# A minibinder for the helix and strand edge of 8-oxo-dGTP diphosphatase

An exposed β-strand offers backbone hydrogen bonds, while a helix studded with hydrophobic and charged side chains calls for both nonpolar cover and polar partners. A binder had to address these two surfaces side by side on 8-oxo-dGTP diphosphatase from Hyphomicrobiales. All structures and binding effects described here were computed, and none was checked by experiment.

Target sequence: MANIVNATFLGPKGILLARRSQHKKAYPGLWSFPGGHVEENETLEEALVRETEEELNTRPQSFEFLMQISDPVSQAVTYHIYIVSRWDREPEIANNEHTELKWLSVDEAKNLRDLALMEYLAVFEQLELFQQKRETALLSEKH

Starting 64-residue binder: MLDPEEEEALERLPESLRRAIRRFVRQLADRGRPLRLEVTGPDTVVIEIGRGRRVEVHDPPSFR

Predicted complex (target, then binder):
């Protein structure tokens, strides 16, 4: 059973997507979230921090579990999706895992045709719901 | 489209989560993707797309 963590950076410019390099075995050249396999002796959160440092040259400062996508029959993979809402440096391509980064609104992301997983549509909906809850909470604090 | 049992189950979810799930289901339907769903807890839904992949969705974390 393989465990993968994915980081969904959510900020003023929207959602950060990353185009997978052509040399990748799974989903080459398709849009996904930064991340990777959890190593034998690390937690999901440790893997999240390590992968984002390696791939994006940035350190997550606020992050929370969002949801999971699993395929227990084919390839026995579970994707653990995290929201990253604060970080220390602007994400940039830092290794050869990805070739392009793109900030997209939720609507732009939903219309992207080259997604690695169609199930990311659920991720986009959950990110939008998180944003709405955050905005409502902030408005309540100002009143 | 969801069947009647699935529709009834969705009514047990918090309203905002229910709306988000219905939008996702609509997007799958617009793309011709078959699905089944099961509400497995007061704020948890599992959606199986086609014959293999599962999406487990919870009410998203609250802002702090």
């Amino acid at each position: 059973m393989a465990n993968i963590v994915n980081a969904t950076f959510l900020g003023p410019k929207g959602i950060l997507l990353a185009r997978r390099s052509q040399h990748k075995k799974a989903y080459p050249g398709l849009w996904s979230f930064p991340g990777g396999h959890v190593e034998e002796n690390e937690t999901l959160e440790e893997a999240l921090v390590r992968e984002t440092e390696e791939e994006l040259n940035t350190r997550p400062q606020s992050f929370e579990f969002l949801m999971q996508i699993s395929d227990p029959v084919s390839q026995a993979v579970t994707y653990h999706i995290y929201i990253v809402s604060r970080w220390d440096r602007e994400p940039e391509i830092a290794n050869n895992e990805h070739t392009e980064l793109k900030w997209l609104s939720v609507d732009e992301a939903k219309n992207l045709r080259d997604l690695a997983l169609m199930e990311y549509l659920a991720v986009f909906e959950q990110l939008e719901l998180f944003q709405q809850k955050r905005e409502t909470a902030l408005l309540s604090e100002k009143h | 489209m969801l069947d009647p049992e699935e529709e009834e189950a969705l009514e047990r979810l918090p309203e905002s989560l229910r709306r988000a799930i219905r939008r996702f289901v609509r997007q799958l339907a617009d793309r011709g993707r078959p699905l089944r769903l099961e509400v497995t807890g007061p704020d948890t839904v599992v959606i199986e797309i086609g014959r293999g992949r599962r999406v487990e969705v919870h009410d998203p974390p609250s802002f702090r």

In the starting model, the binder's helix 2 lay against the target's Met118, Leu121, Ala122 and Glu125. Its strand 3 paired with the target's Gln68 and Ser70, and its C-terminal loop reached Phe130, Lys133 and Arg134.

Each variant was made from, and compared with, the best design up to that point, called the parent sequence. Mutations always refer to the binder, and residues numbered above 64 always belong to the target.

## The C-terminal loop and strand 3

G32R/F63P ranked higher than the starting design. Binder loop position 32 had no persistent target contact as either glycine or arginine. Phe63 had rested on the target's Arg134, Ala137 and Leu138, whereas Pro63 sat against Lys133 and Arg134. The binder's Pro60 also gained a backbone hydrogen bond with Lys133, and Arg53 reached Asp71. Proline may have stiffened the loop in a useful shape, although neither mutation was tested alone. Both entered the parent sequence.

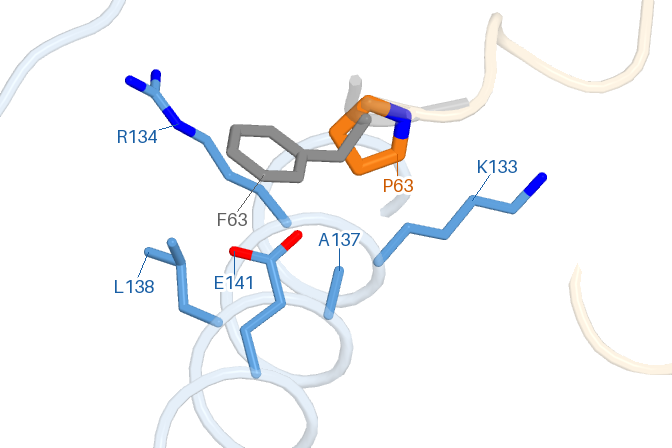
F63P near the target's Lys133, Arg134, Ala137 and Leu138, with the old side chain in gray, the new one in orange and target residues in blue. The close-ups each come from a single predicted structure, whose polar contacts are dashed; the description keeps to bonds found in a majority of the models.

R31Q/R54Q was expected to be a weaker binder than the parent sequence. The long arginine at position 31 of helix 2 had covered the target's Met118 and Leu121, which glutamine only grazed. On strand 3, Gln54 kept the backbone hydrogen bond with Ser70 and added contact with Pro72. Lost hydrophobic cover was therefore the more evident cost.

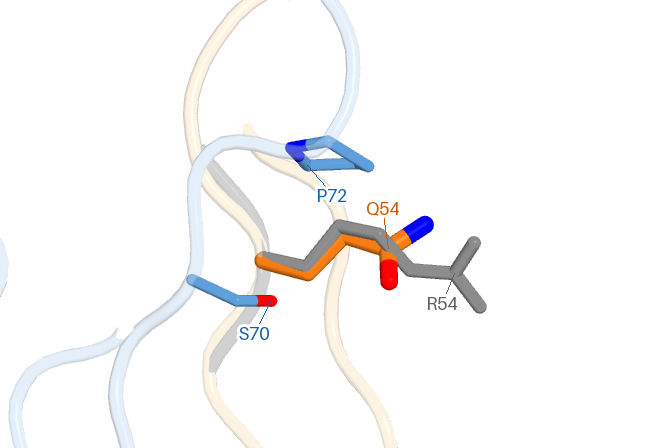
R54Q beside the target's Ser70 and Pro72.

R53Y/P61W underperformed by a wide margin in silico. Tyr53 touched more of the target and hydrogen-bonded to its Tyr27, but could not replace arginine's salt bridge with Glu119. In the loop, Trp61 kept Phe130 and moved from the target's Glu64 to Lys133, while the binder's Pro60 and Pro63 both lost Lys133. Larger side chains apparently did not make up for a missing charge pair and a disturbed loop.

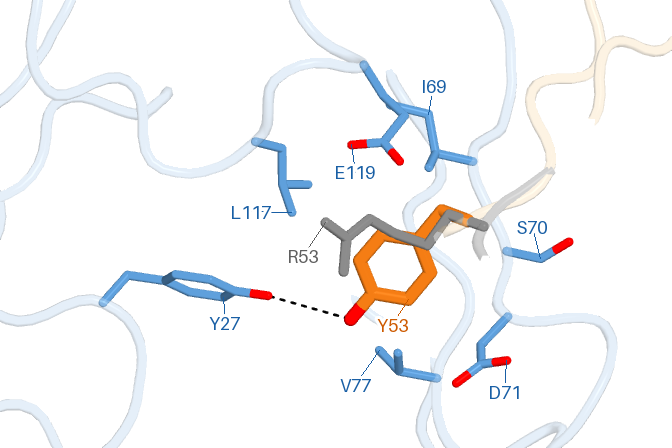
R53Y among the target's Tyr27, Ile69, Asp71, Leu117 and Glu119.

## Helix 2 and the surface around Leu121

Q27L/P63F ranked far lower. The binder's Leu27 still lay against Leu121, but lacked the amide with which glutamine had hydrogen-bonded to Glu125. Restoring phenylalanine at position 63 kept Arg134 and gave up Lys133. Either loss could have contributed.

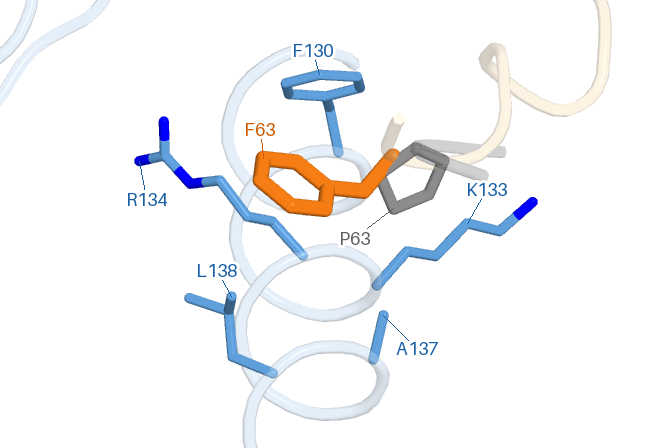
P63F near the target's Phe130, Lys133 and Arg134.

With Q27F/L28F, the design was expected to be a much weaker binder. Both new rings on helix 2 touched the target's Met118, and Phe27 retained Leu121, but the hydrogen bond to Glu125 disappeared. The binder's Arg31 also lost Leu121, and Arg33 lost Met118, suggesting that the added bulk displaced neighbors that already covered this patch.

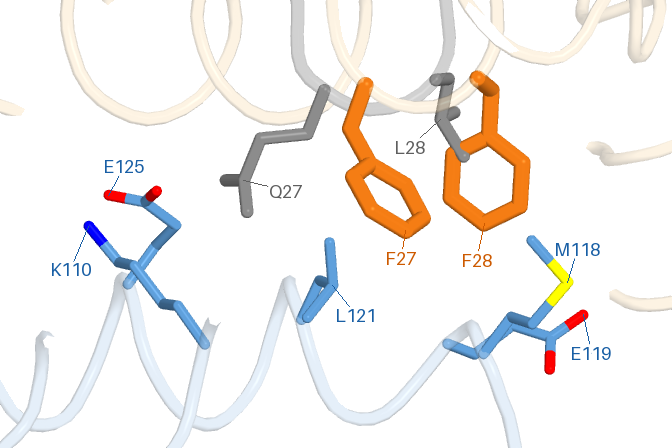
Q27F/L28F facing the target's Met118, Leu121 and Glu125.

## The strand pairing and its neighbors

S16G/E56I outperformed the parent sequence in silico. Position 16 of helix 2 only brushed the target's Leu129, before and after. Ile56 preserved both glutamate's backbone hydrogen bond with Gln68 and its packing against that residue, so the contacts did not explain the gain. Isoleucine's β-branched side chain favors strands and may have steadied this one, but its effect was not isolated. Both mutations were carried forward, joining G32R/F63P in the parent sequence.

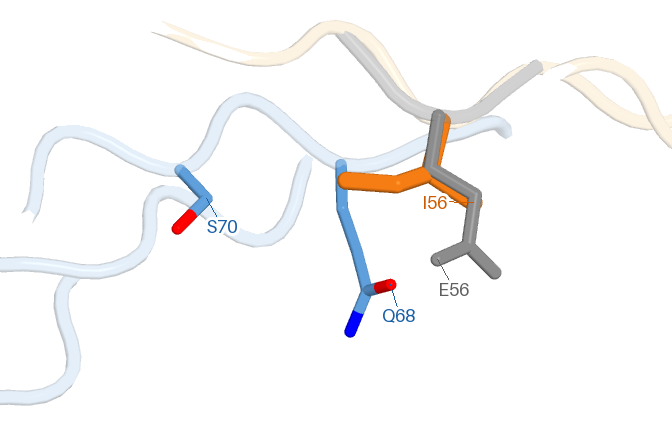
E56I alongside the target's Gln68 and Ser70.

F24Y/H58Y ranked much lower, and the model could not place it reliably on the target. In the parent sequence, Phe24 of helix 2 had covered Leu121 and Ala122, and His58 of strand 3 had made a backbone hydrogen bond with Gln126. A hydroxyl might have been hard to accommodate on that nonpolar patch, though the change at position 58 could equally have been responsible.

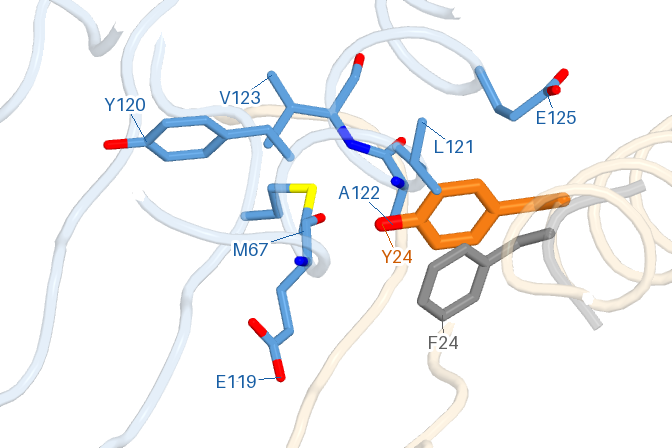
F24Y, overlaid on the earlier design's pose, near the target's Leu121, Ala122 and Glu125.

L28A/G52A also underperformed heavily in silico, with no dependable binding arrangement. Leu28 had rested on the target's Met118, which alanine would struggle to reach. Gly52, at the start of strand 3, had scarcely met Pro72, but may have allowed a backbone shape that alanine disfavors. Both explanations remained tentative.

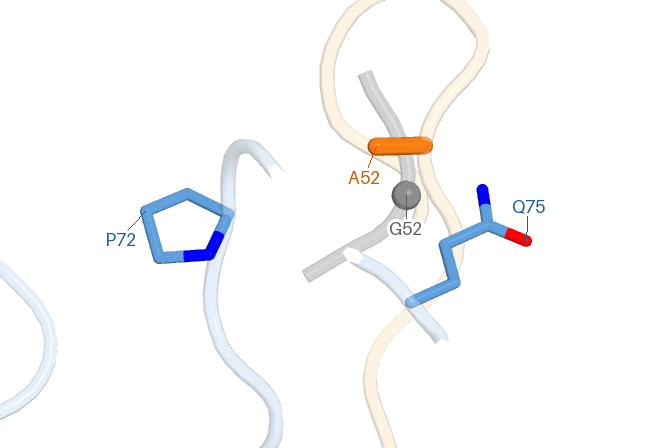
G52A near the target's Pro72 and Gln75.

I49F/H58Y was expected to be a far weaker binder, and its position on the target was uncertain. Ile49, on strand 2, had lain against Glu119, where a rigid ring might fit poorly. Both variants containing H58Y lacked a reliable placement, which cast suspicion on that tyrosine without separating it from the accompanying mutations.

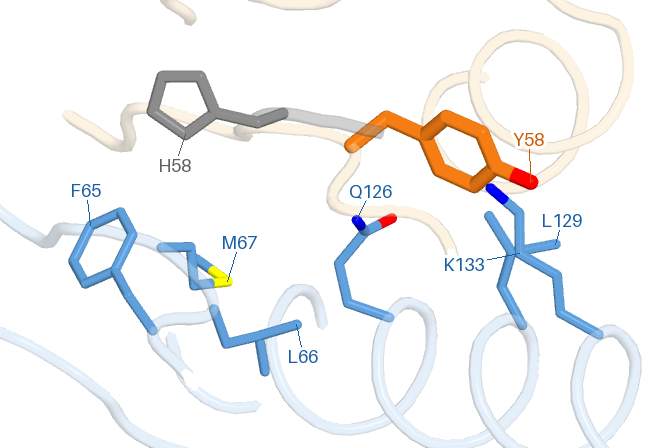
H58Y, overlaid on the earlier design's pose, near the target's Phe65, Met67 and Gln126.

## Charged residues around the hydrophobic patch

R31S/P61D ranked well below the parent sequence. Ser31 retained the target's Met118 but lost Leu121. Asp61 formed a salt bridge with Lys133, abandoning proline's contacts with the target's Glu64 and Phe130. The binder's Pro60 lost its hydrogen bond with Lys133, and Pro63 left Lys133 and Arg134. The new charge pair seemed to come at the expense of the loop's overall fit.

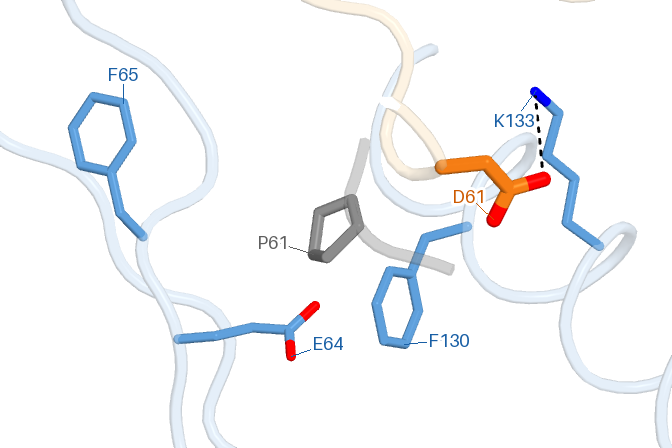
P61D among the target's Glu64, Phe65, Phe130 and Lys133.

For R23H/I49Y, the prediction was a much weaker binder. Arg23 of helix 2 had formed a salt bridge with the target's Glu125 while lying near the like-charged Lys110. Histidine removed that possible repulsion but offered Glu125 a hydrogen bond in place of the salt bridge. Tyr49 added a hydrogen bond to Glu119. Meanwhile, the binder's Gln27 lost its bond to Glu125, Arg31 lost Leu121 and Arg53 lost Leu117, so the new polar contacts probably did not offset the surrounding losses.

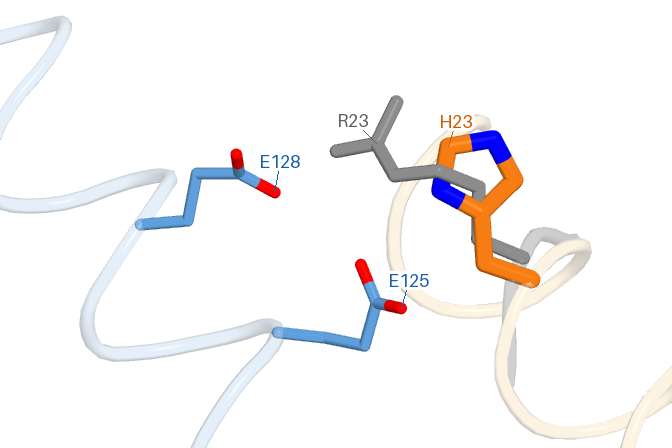
R23H facing the target's Glu125 and Glu128.

L28F/R54L underperformed substantially in silico. Phe28 stayed on the target's Met118, but Leu54 contacted Glu119 and no longer made the backbone hydrogen bond with Ser70. Since leucine has the same backbone groups as arginine, this implied a shift of the strand. The binder's Arg23 gained a salt bridge with Glu128, while Gln27 lost Leu121 and Glu125. Arg31 lost Leu121, as in the earlier L28F variant, consistent with crowding by the ring.

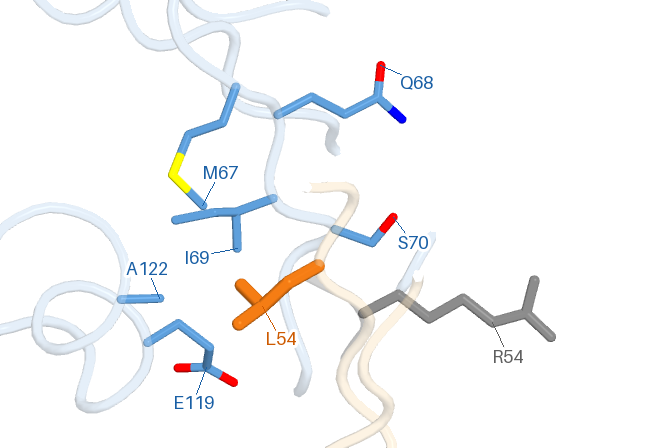
R54L near the target's Gln68, Ser70 and Glu119.

## The helix face and the ends of strand 3

R31A/H58L ranked far lower. Ala31 had no lasting target contact, giving up arginine's cover of Met118 and Leu121. Leu58 lay against Met67 and Gln126, but the backbone hydrogen bond with Gln126 was gone. The binder's Gln27 also lost its bond to Glu125, and Arg53 left Asp71 and Leu117. Every shorter replacement at position 31 had reduced contact with the hydrophobic patch, suggesting that arginine's length mattered.

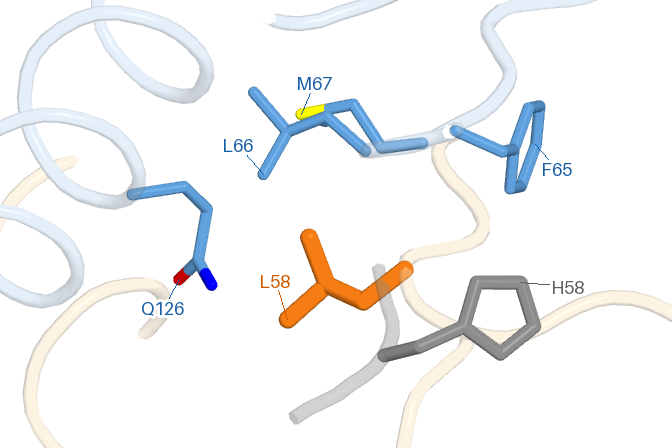
H58L beside the target's Phe65, Met67 and Gln126.

R23Y/Q27R was expected to be a weaker binder. Tyr23 rested against the target's Lys110 and Glu125 without a salt bridge. The binder's Arg27 kept Leu121 but formed neither a hydrogen bond nor a salt bridge with Glu125. Ala20, Phe24 and Pro63 gained contacts, while Arg31 lost Leu121 and Arg53 lost Leu117. Moving the positive charge one turn along the helix thus left Glu125 without its polar partners, a plausible reason for the decline.

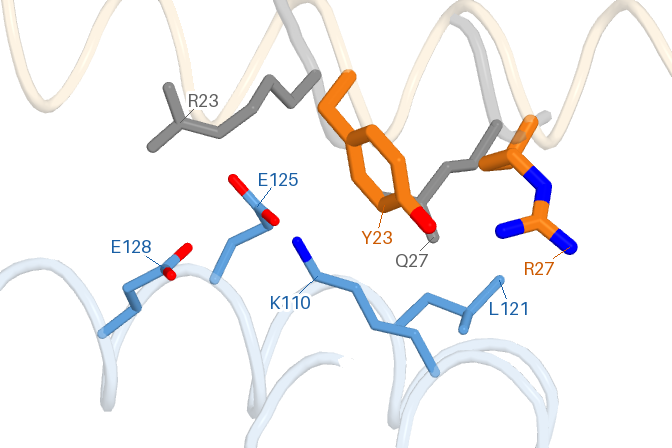
R23Y/Q27R opposite the target's Lys110, Leu121, Glu125 and Glu128.

R33I/V57H fell far down the ranking, and no trustworthy complex emerged. Arg33 had reached the target's Met118 from a loop, and Val57 had sat against Gln126 from strand 3. Isoleucine shortened the first side chain, while histidine made the second larger and more polar. Without reliable new contacts, the cause remained unresolved.

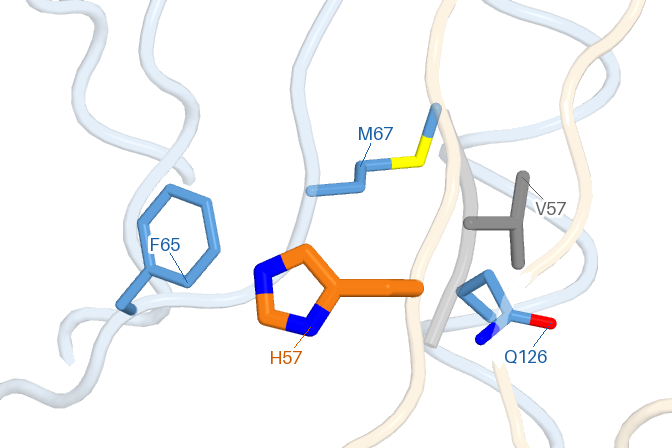
V57H, overlaid on the earlier design's pose, near the target's Phe65, Met67 and Gln126.

A20K/P61L underperformed markedly in silico. Ala20 of helix 2 had made only glancing contact, whereas lysine formed salt bridges with the target's Glu125 and Glu128 and lay against Leu129. However, the binder's Gln27 lost its bond to Glu125, perhaps through competition, and Arg53 lost Leu117. Leu61 traded the target's Glu64 and Phe130 for Lys133, which Pro60 no longer packed against. As with tryptophan and aspartate, replacing Pro61 coincided with a rearranged loop.

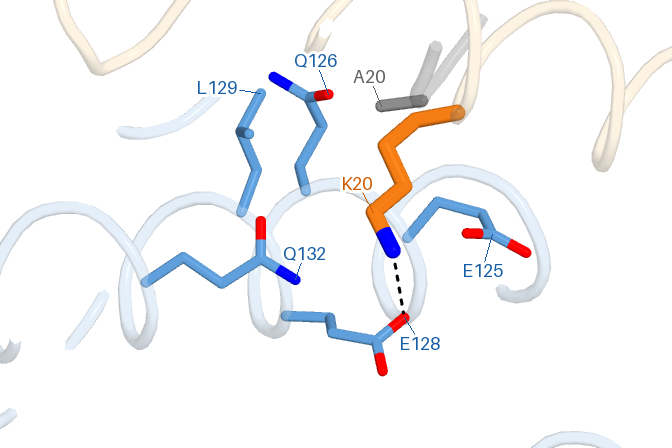
A20K near the target's Glu125, Glu128 and Leu129.

G16L/R53N ranked lower than the parent sequence. Leu16 and the neighboring binder residue Leu17 both gained packing against Leu129. Arg53 had formed salt bridges with Asp71 and Glu119 and touched Leu117. The shorter, neutral asparagine kept contact with Asp71 and hydrogen-bonded to Glu119, but lost the charge pairing and Leu117. Together with R53Y, this suggested that the acidic pair preferred a long, positive side chain.

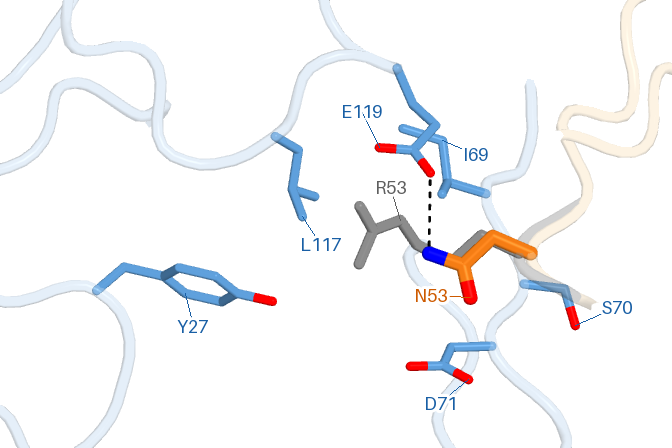
R53N among the target's Asp71, Leu117 and Glu119.

## The whole interface

The best design carried S16G/G32R/E56I/F63P. It ranked far higher than the starting binder, and its interface was predicted with confidence.

Final binder: MLDPEEEEALERLPEGLRRAIRRFVRQLADRRRPLRLEVTGPDTVVIEIGRGRRVIVHDPPSPR

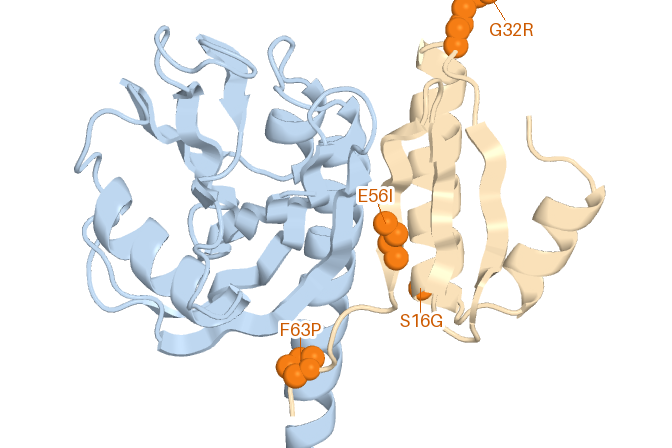
The final complex, with the target in pale blue, the binder in pale orange and side chains that differ from the start as orange spheres.

Because mutations came in pairs, preferences at single positions remained inferences. Over the target's Met118, Leu121 and Ala122, the predictions favored moderate hydrophobic bulk from the binder's Phe24 and Leu28, extended by the long side chains of Arg31 and Arg33. The target's acidic residues were best served by Arg23 and the Gln27 amide at Glu125, and by Arg53 at Asp71 and Glu119, with Ile49 and Val55 packed against Glu119.

Along strand 3, the predictions favored backbone pairing from the binder's positions 54 and 56 to Ser70 and Gln68, a β-branched residue at 56, and Val57 and His58 beside Gln126. In the loop, they favored Asp59 paired with Lys133, and prolines at 60, 61 and 63 against the target's Leu129, Phe130, Lys133 and Arg134.

The predictions argued against adding aromatic bulk at binder positions 27, 28, 49 and 58, shortening Arg31, removing the charge at 23 or 53, or replacing Pro61. They favored keeping this network intact over gaining a salt bridge or extra packing at its expense.